The target is a CoA-binding domain-containing protein from the TACK group.

Target sequence: MVEVGKVAEDLRPFFEPSSIAVVGASRHVNKAGHVIFKNLAENKRKGLLRAELYPVNPKAKSILGFDCYPSLRRVPGPVELVVIVVPARLVPEIMRDAARKEARAIIIISPGFSEVGNHELEAAVVRIGRDAGMRILGPNCVGVFDP

Starting nanobody, numbered sequentially along its chain: QVQLVESGGGLVQAGDSLRLSCAASGRTSSLYAMAWFRQAPGKEREFVAAINRSGDSTYYADSVRGRFTISKDNAKNTVNLRMNSLKSEDTAIYYCAAGIIDFPFLRGALYFFNYWGQGTQVTVSS

Backbone model:
Amino acid sequence: MVEVGKVAEDLRPFFEPSSIAVVGASRHVNKAGHVIFKNLAENKRKGLLRAELYPVNPKAKSILGFDCYPSLRRVPGPVELVVIVVPARLVPEIMRDAARKEARAIIIISPGFSEVGNHELEAAVVRIGRDAGMRILGPNCVGVFDP
Amino acid sequence: QVQLVESGGGLVQAGDSLRLSCAASGRTSSLYAMAWFRQAPGKEREFVAAINRSGDSTYYADSVRGRFTISKDNAKNTVNLRMNSLKSEDTAIYYCAAGIIDFPFLRGALYFFNYWGQGTQVTVSS
Repeated sequence: MVEVGKVAEDLRPFFEPSSIAVVGASRHVNKAGHVIFKNLAENKRKGLLRAELYPVNPKAKSILGFDCYPSLRRVPGPVELVVIVVPARLVPEIMRDAARKEARAIIIISPGFSEVGNHELEAAVVRIGRDAGMRILGPNCVGVFDP
Repeated sequence: QVQLVESGGGLVQAGDSLRLSCAASGRTSSLYAMAWFRQAPGKEREFVAAINRSGDSTYYADSVRGRFTISKDNAKNTVNLRMNSLKSEDTAIYYCAAGIIDFPFLRGALYFFNYWGQGTQVTVSS
């Protein structure tokens, strides 16, 4: 738990990122990656999000009018916040790519960590983030998605 | 698929209280967080208060802590903001927002809220 106001500047990439990549964004309406990316895209069109917004998915060339990149490494320019919605087993690899991109903040939406007994995978993800100086939220951010 | 309608705004004097309400309709079962944001003329929209689905976890911006209270009325599917000890700097359009993800830490991050009301004006004269 981070105290509000005392560390607000260190956590600014979560609230006011300059750039966001959504790894696992999807065109398929019943996928979490679609719901997450659509929300961000709509808020950007409304002027409530000013960040550069990059969907990442190897199986798509565009998502909701945004150019889609096959990997985080292929995103042009810096990425300050990475939102991860891929299967849990793939998250450590994405975290390493985020570190190479010098991301400052990670949000893990993906389930499949300590809540299902995968404490070692969760510990690995936390260790990668700590070693690279990246702040992490998740991985137990779970909602019911009903498109 | 979710509609949010705010009410209760108005013109009041410094020191007064107001109660804002936000009625949610549609597919409200998918909502995990609700919040109030506000936007003063010429300023960015800023976080005020948030409440989780069950109503037992609340979060406030420092500028309103101790003066404002967010609550839910589960019977009416509404979220309320009681604003006490109003100051002229509280003058703003107040927006209700709802999200399909509850990250307590991110309740102040407006880009995670995908449903927004049209807003209700609160004007505090001194």

All structures and binding effects here are model predictions, not experimental findings.

## Step 1

In the binder's CDR3 loop, Ile100 packs against target Val35 and Phe145, while Asn114 hydrogen-bonds to target Asn39 through a backbone contact. What happens with glutamate in place of Ile100 and alanine in place of Asn114?

Prediction: The variant outperforms the start in silico and becomes the baseline. Both new residues only graze the target, while the binder's framework Trp116 gains a hydrogen bond to target Asn43. That bond may offset the lost contacts, but neither substitution can be credited separately.

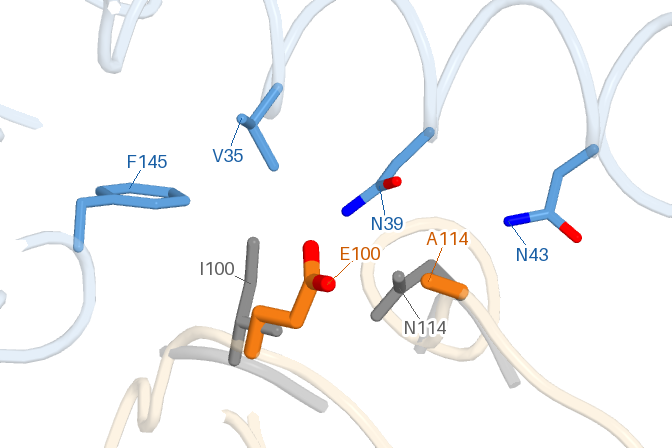
Glu100 and Ala114 with target Val35, Asn39 and Asn43; old side chains are gray, new ones orange and target residues blue. These views use one predicted model apiece and draw its polar contacts as dashes; the description keeps to bonds found in a majority of the models.

## Step 2

Binder Glu100 brushes target Val35, Asn39 and Val144; binder Phe105 rests on target Leu137. How do glutamine in place of Glu100 and valine in place of Phe105 fare?

Prediction: They underperform in silico. Gln100 packs against target Val35 and Val105 still reaches target Leu137, so the contacts offer no clear explanation.

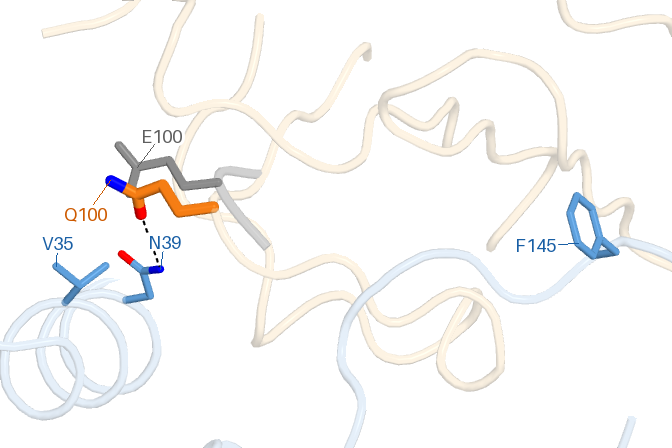
Gln100 with target Val35, Asn39 and Phe145.

## Step 3

Binder Asp102 grazes target Cys141. Binder Tyr111, also in CDR3, lies against target Phe15, Pro17, Leu40 and Leu49, hydrogen-bonds to the target's Phe14 backbone, and makes a backbone hydrogen bond with target Asn43. What about alanine in place of Asp102 and phenylalanine in place of Tyr111?

Prediction: Binding is far less likely, by the model, which finds no reliable pose. Phenylalanine lacks the hydroxyl that presumably bonds to target Phe14, though Ala102 could also contribute.

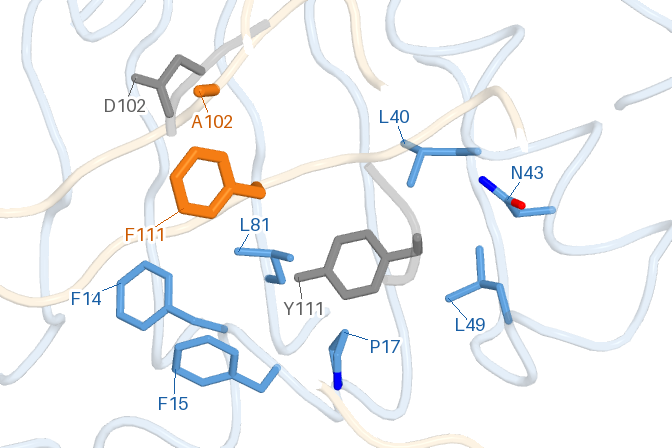
Phe111 and Ala102, overlaid on the baseline pose, with target Phe14, Phe15 and Leu40.

## Step 4

Binder Ser30, in CDR1, has no lasting target contact; binder Phe112 leans on target Ile107. What follows from glutamate in place of Ser30 and isoleucine in place of Phe112?

Prediction: The pair underperforms badly in silico, leaving the complex uncertain. Branched isoleucine may fit poorly where a flat ring lay, although the added charge remains a possible cause.

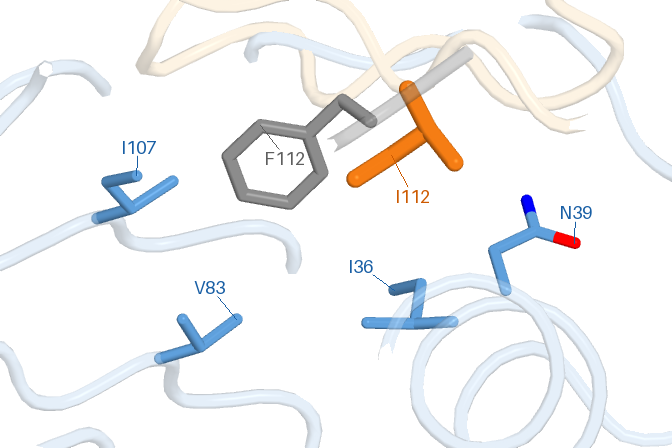
Ile112, overlaid on the baseline pose, with target Ile36, Asn39 and Ile107.

## Step 5

Binder Asp102 skims target Cys141, and binder Leu110 packs against target Leu48. How does the design respond to tyrosine in place of Asp102 and phenylalanine in place of Leu110?

Prediction: By the model, it is much less likely to bind and has no dependable placement. Either ring could crowd the loop, or Asp102 could help hold its shape.

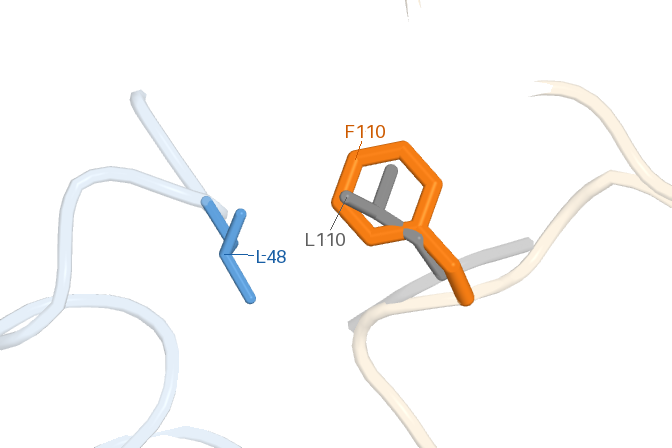
Phe110 with target Leu48.

## Step 6

Binder Pro104 makes no steady target contact, while binder Ala109 sits against target Phe15. What changes with methionine in place of Pro104 and phenylalanine in place of Ala109?

Prediction: The baseline outperforms this variant in silico. Met104 finds no partner, while Phe109 spreads across target Phe14, Phe15, Ile107 and Leu137. The pose shifts, and binder Leu106 leaves both target phenylalanines. The large ring may displace its neighbors, or removing proline may loosen the loop.

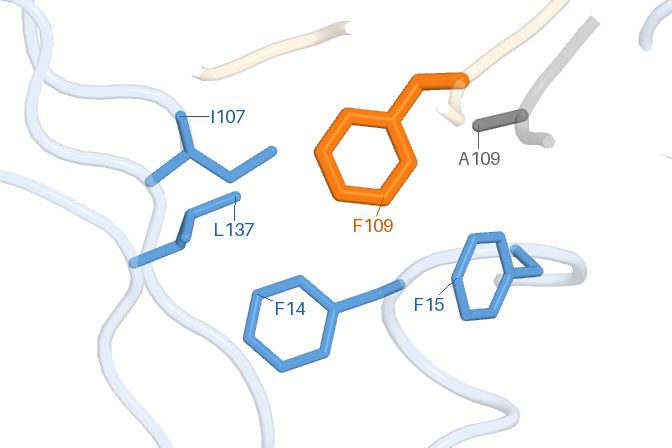
Phe109 with target Phe14, Phe15, Ile107 and Leu137.

## Step 7

Binder Phe103 touches target Ile107, Ile109 and Cys141; binder Tyr111 occupies the pocket by target Leu40 and Leu49. What about leucine in place of Phe103 and isoleucine in place of Tyr111?

Prediction: This design underperforms severely in silico, with no trustworthy pose. Both positions stay hydrophobic, suggesting that shape or tyrosine's hydrogen bond also matters.

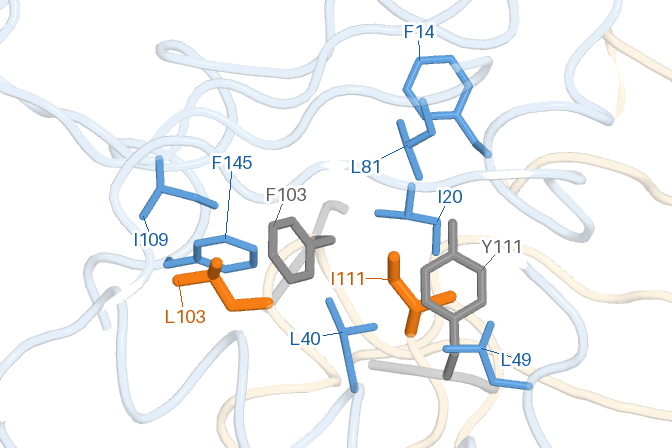
Ile111 and Leu103 with target Phe14, Leu40, Leu49 and Ile109.

## Step 8

Binder Glu100 lightly contacts the target around Val35, and binder Ile101 nestles against target Ile36, Val144 and Phe145. What do tryptophan in place of Glu100 and tyrosine in place of Ile101 do?

Prediction: They make binding far less likely, by the model, and the pose becomes uncertain. Adjacent large rings may not fit beside the target helix carrying Val35 and Ile36.

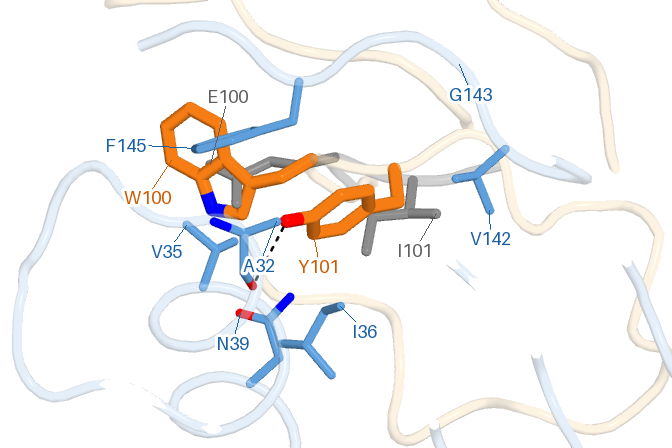
Trp100 and Tyr101 with target Val35, Ile36 and Phe145.

## Step 9

Binder Ile101 packs against target Ile36, and binder Tyr111 bonds to the target's Phe14 backbone. How do alanine in place of Ile101 and histidine in place of Tyr111 compare?

Prediction: They underperform heavily in silico, and no convincing complex emerges. Alanine offers less hydrophobic surface, and histidine may be too short and polar to replace tyrosine.

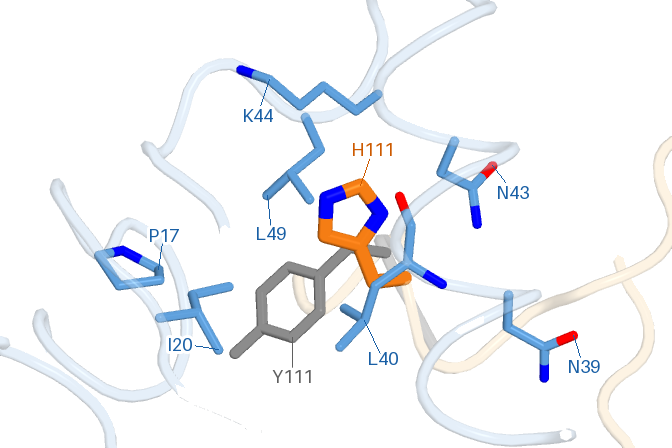
His111, overlaid on the baseline pose, with target Pro17, Leu40 and Leu49.

## Step 10

Binder Ile101 and Tyr111 cover hydrophobic patches around target Ile36 and Leu40, respectively. What happens with threonine in place of Ile101 and valine in place of Tyr111?

Prediction: The model rates binding much less likely and cannot settle on a pose. Threonine keeps isoleucine's branching but adds polarity, while valine probably underfills tyrosine's pocket.

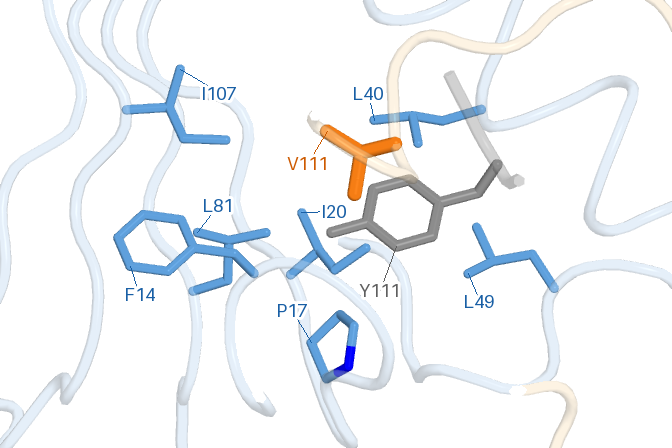
Val111 with target Phe14, Leu40 and Leu49.

## Step 11

Binder Glu100 grazes target Val35; binder Tyr111 contacts target Phe15 and Leu49, among others. What about isoleucine in place of Glu100 and leucine in place of Tyr111?

Prediction: In silico the variant underperforms by a wide margin, without a reliable pose. The starting design accommodated Ile100, so Leu111, lacking both ring and hydroxyl, is the likelier cause.

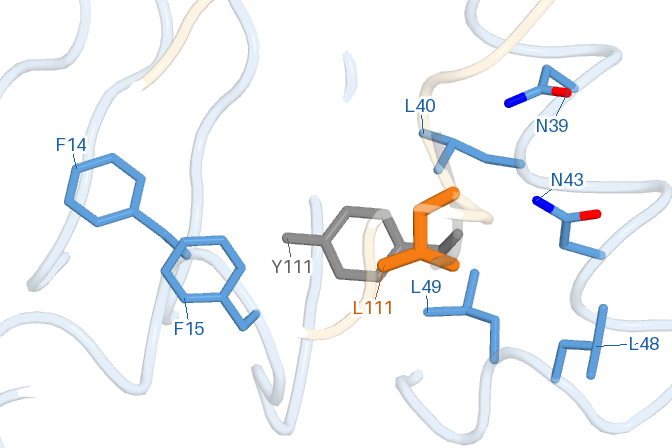
Leu111 with target Phe14, Phe15, Leu40 and Leu49.

## Step 12

Binder Leu106 packs among target Phe14, Phe15, Ile107 and Leu137, and binder Gly108 just reaches target Phe15. What comes of arginine in place of Leu106 and leucine in place of Gly108?

Prediction: Binding becomes far less likely, by the model, with no clear docking position. Burying arginine's charge among hydrophobic residues is probably costly, though Leu108 is not tested separately.

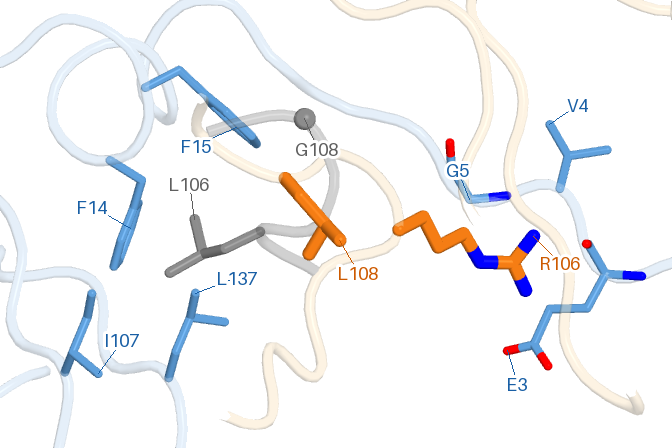
Arg106 and Leu108, overlaid on the baseline pose, with target Phe14, Phe15, Ile107 and Leu137.

## Step 13

The binder's CDR1 residue Tyr32 rests on target Gly143 and Val144, while its Tyr111 lies against target Leu40. How do glutamine in place of Tyr32 and arginine in place of Tyr111 fare?

Prediction: The pair underperforms sharply in silico and yields no credible pose. Arginine can donate hydrogen bonds, but its charge seems ill suited to this largely nonpolar pocket.

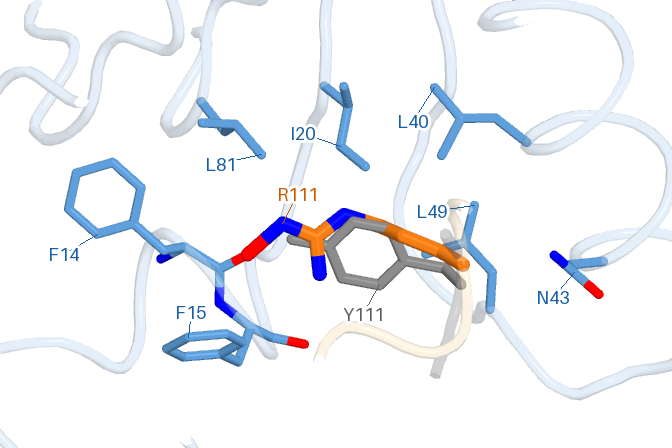
Arg111 with target Phe14, Phe15, Leu40 and Leu49.

## Step 14

Binder Tyr32 touches target Gly143 and Val144, and binder Tyr111 bonds to target Phe14. What about lysine in place of Tyr32 and phenylalanine in place of Tyr111?

Prediction: This variant is much less likely to bind, by the model, and its placement is uncertain. Phe111 has now fared poorly with different partner substitutions, suggesting that the hydroxyl matters.

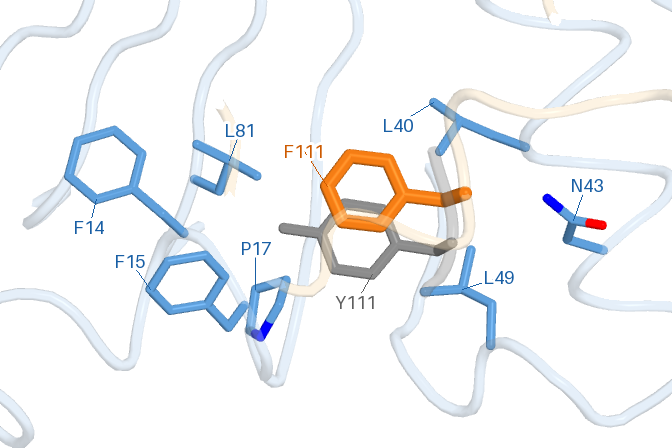
Phe111 with target Phe14, Pro17 and Leu40.

## Step 15

Binder Tyr32 meets target Gly143 and Val144; binder Phe103 meets target Ile107, Ile109 and Cys141. What is the effect of tryptophan in place of Tyr32 and methionine in place of Phe103?

Prediction: The variant roughly matches the baseline in silico and is not carried forward. Trp32 has no steady contact, and Met103 retains only target Ile109. The lost contacts seem dispensable, which points toward position 111 in steps 7, 13 and 14.

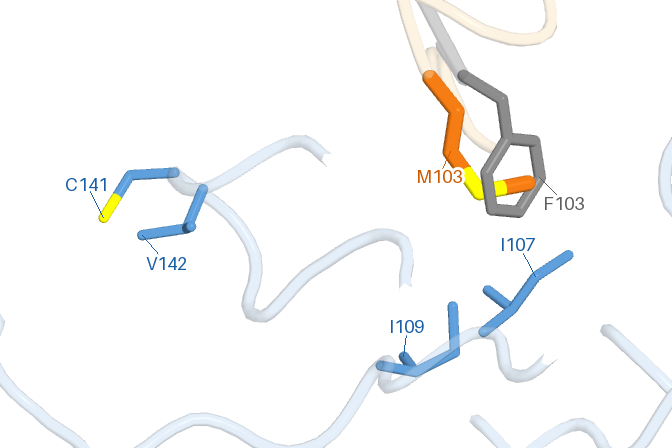
Met103 with target Ile107, Ile109 and Cys141.

## Step 16

Binder Gly108 skims target Phe15, and binder Ala109 packs against it. What happens with arginine in place of Gly108 and isoleucine in place of Ala109?

Prediction: The design strongly outperforms the baseline in silico and replaces it. Both residues pack against target Phe15, and Arg108 also reaches target Phe145. The pose shifts: binder Phe105 gains target Gly138 and Pro139, and binder Tyr111 gains target Ile20.

Fuller coverage of this hydrophobic surface may explain the pair's gain. Binder Leu106 leaves target Phe14 and Phe15, as in step 6, so that loss alone probably does not explain the earlier decline.

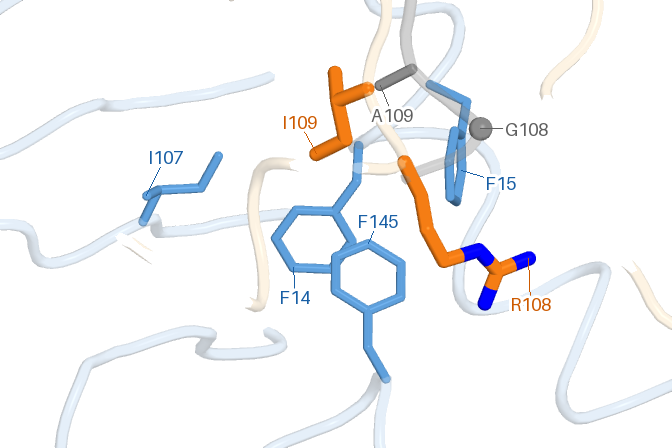
Arg108 and Ile109 with target Phe14, Phe15 and Phe145.

## Step 17

Binder Phe103 now packs against target Ile109, and binder Phe105 against target Leu137, Gly138 and Pro139. What about glutamate in place of Phe103 and tyrosine in place of Phe105?

Prediction: Binding is more likely, by the model, and this becomes the baseline. Tyr105 keeps the ring's packing and adds a hydrogen bond to the target's Ile108 backbone, plausibly the source of the pair's advantage. Glu103 only brushes target Ile109, which binder Leu106 now packs against, and binder Arg108 leaves target Phe15.

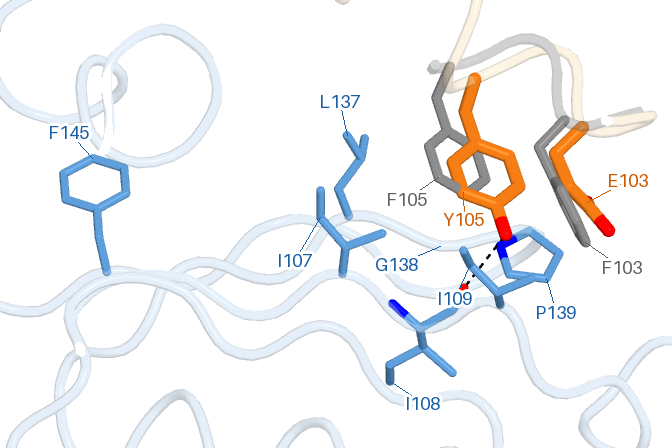
Glu103 and Tyr105 with target Ile108, Ile109, Leu137 and Pro139.

## Step 18

Binder Tyr105 bonds to the target's Ile108 backbone, and binder Phe113 makes a backbone hydrogen bond with target Asn43. How do isoleucine in place of Tyr105 and glutamine in place of Phe113 fare?

Prediction: They underperform greatly in silico, with no secure pose, so the baseline stands. Glutamine could preserve a backbone bond, whereas isoleucine loses tyrosine's ring and hydroxyl, making position 105 the stronger suspect.

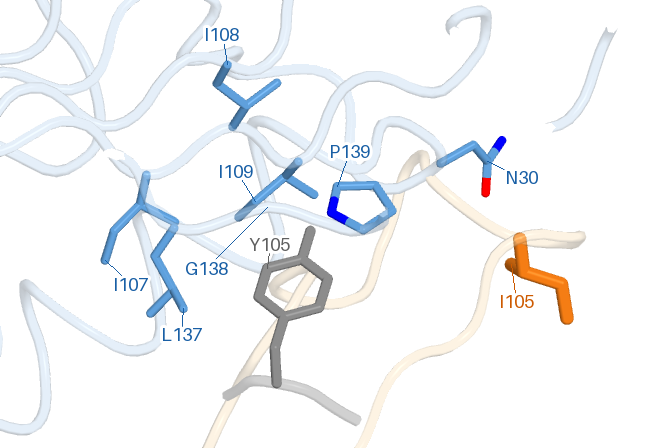
Ile105, overlaid on the baseline pose, with target Ile108, Leu137 and Pro139.

## What the predictions favor

The best design comes from step 17 and carries Glu100, Glu103, Tyr105, Arg108, Ile109 and Ala114. It far outperforms the start in silico, with a confidently modelled interface.

Final sequence: QVQLVESGGGLVQAGDSLRLSCAASGRTSSLYAMAWFRQAPGKEREFVAAINRSGDSTYYADSVRGRFTISKDNAKNTVNLRMNSLKSEDTAIYYCAAGEIDEPYLRRILYFFAYWGQGTQVTVSS

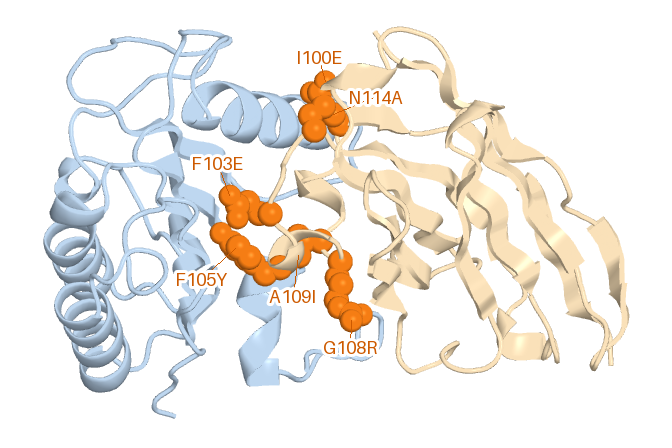
The final complex, target pale blue and binder pale orange, with side chains that differ from the start as orange spheres.

The predictions favor a CDR3 that covers the target's hydrophobic surface and hydrogen-bonds to its backbone. Tyrosine suits binder positions 111 and 105, combining ring packing with bonds to target Phe14 and Ile108, respectively. Every variant replacing Tyr111 fares far worse, although each carries another substitution.

Around these anchors, the model favors hydrophobic binder residues: Ile101 on target Ile36, Leu106 on target Ile109, Ile109 on target Phe15, Leu110 on target Leu48, and Phe112 among target Ile36, Leu40, Ile107 and Ile109. Binder Arg108, introduced together with Ile109, ends up against target Val4. From the framework, Glu44 forms a salt bridge with target Arg50, and Trp116 bonds to target Asn43. Binder positions 100 and 103 tolerate glutamate.

With the caution that substitutions come in pairs, the predictions argue against replacing either anchoring tyrosine, putting charge at binder position 106, shrinking Ile101, or crowding positions 100 to 102 with large rings.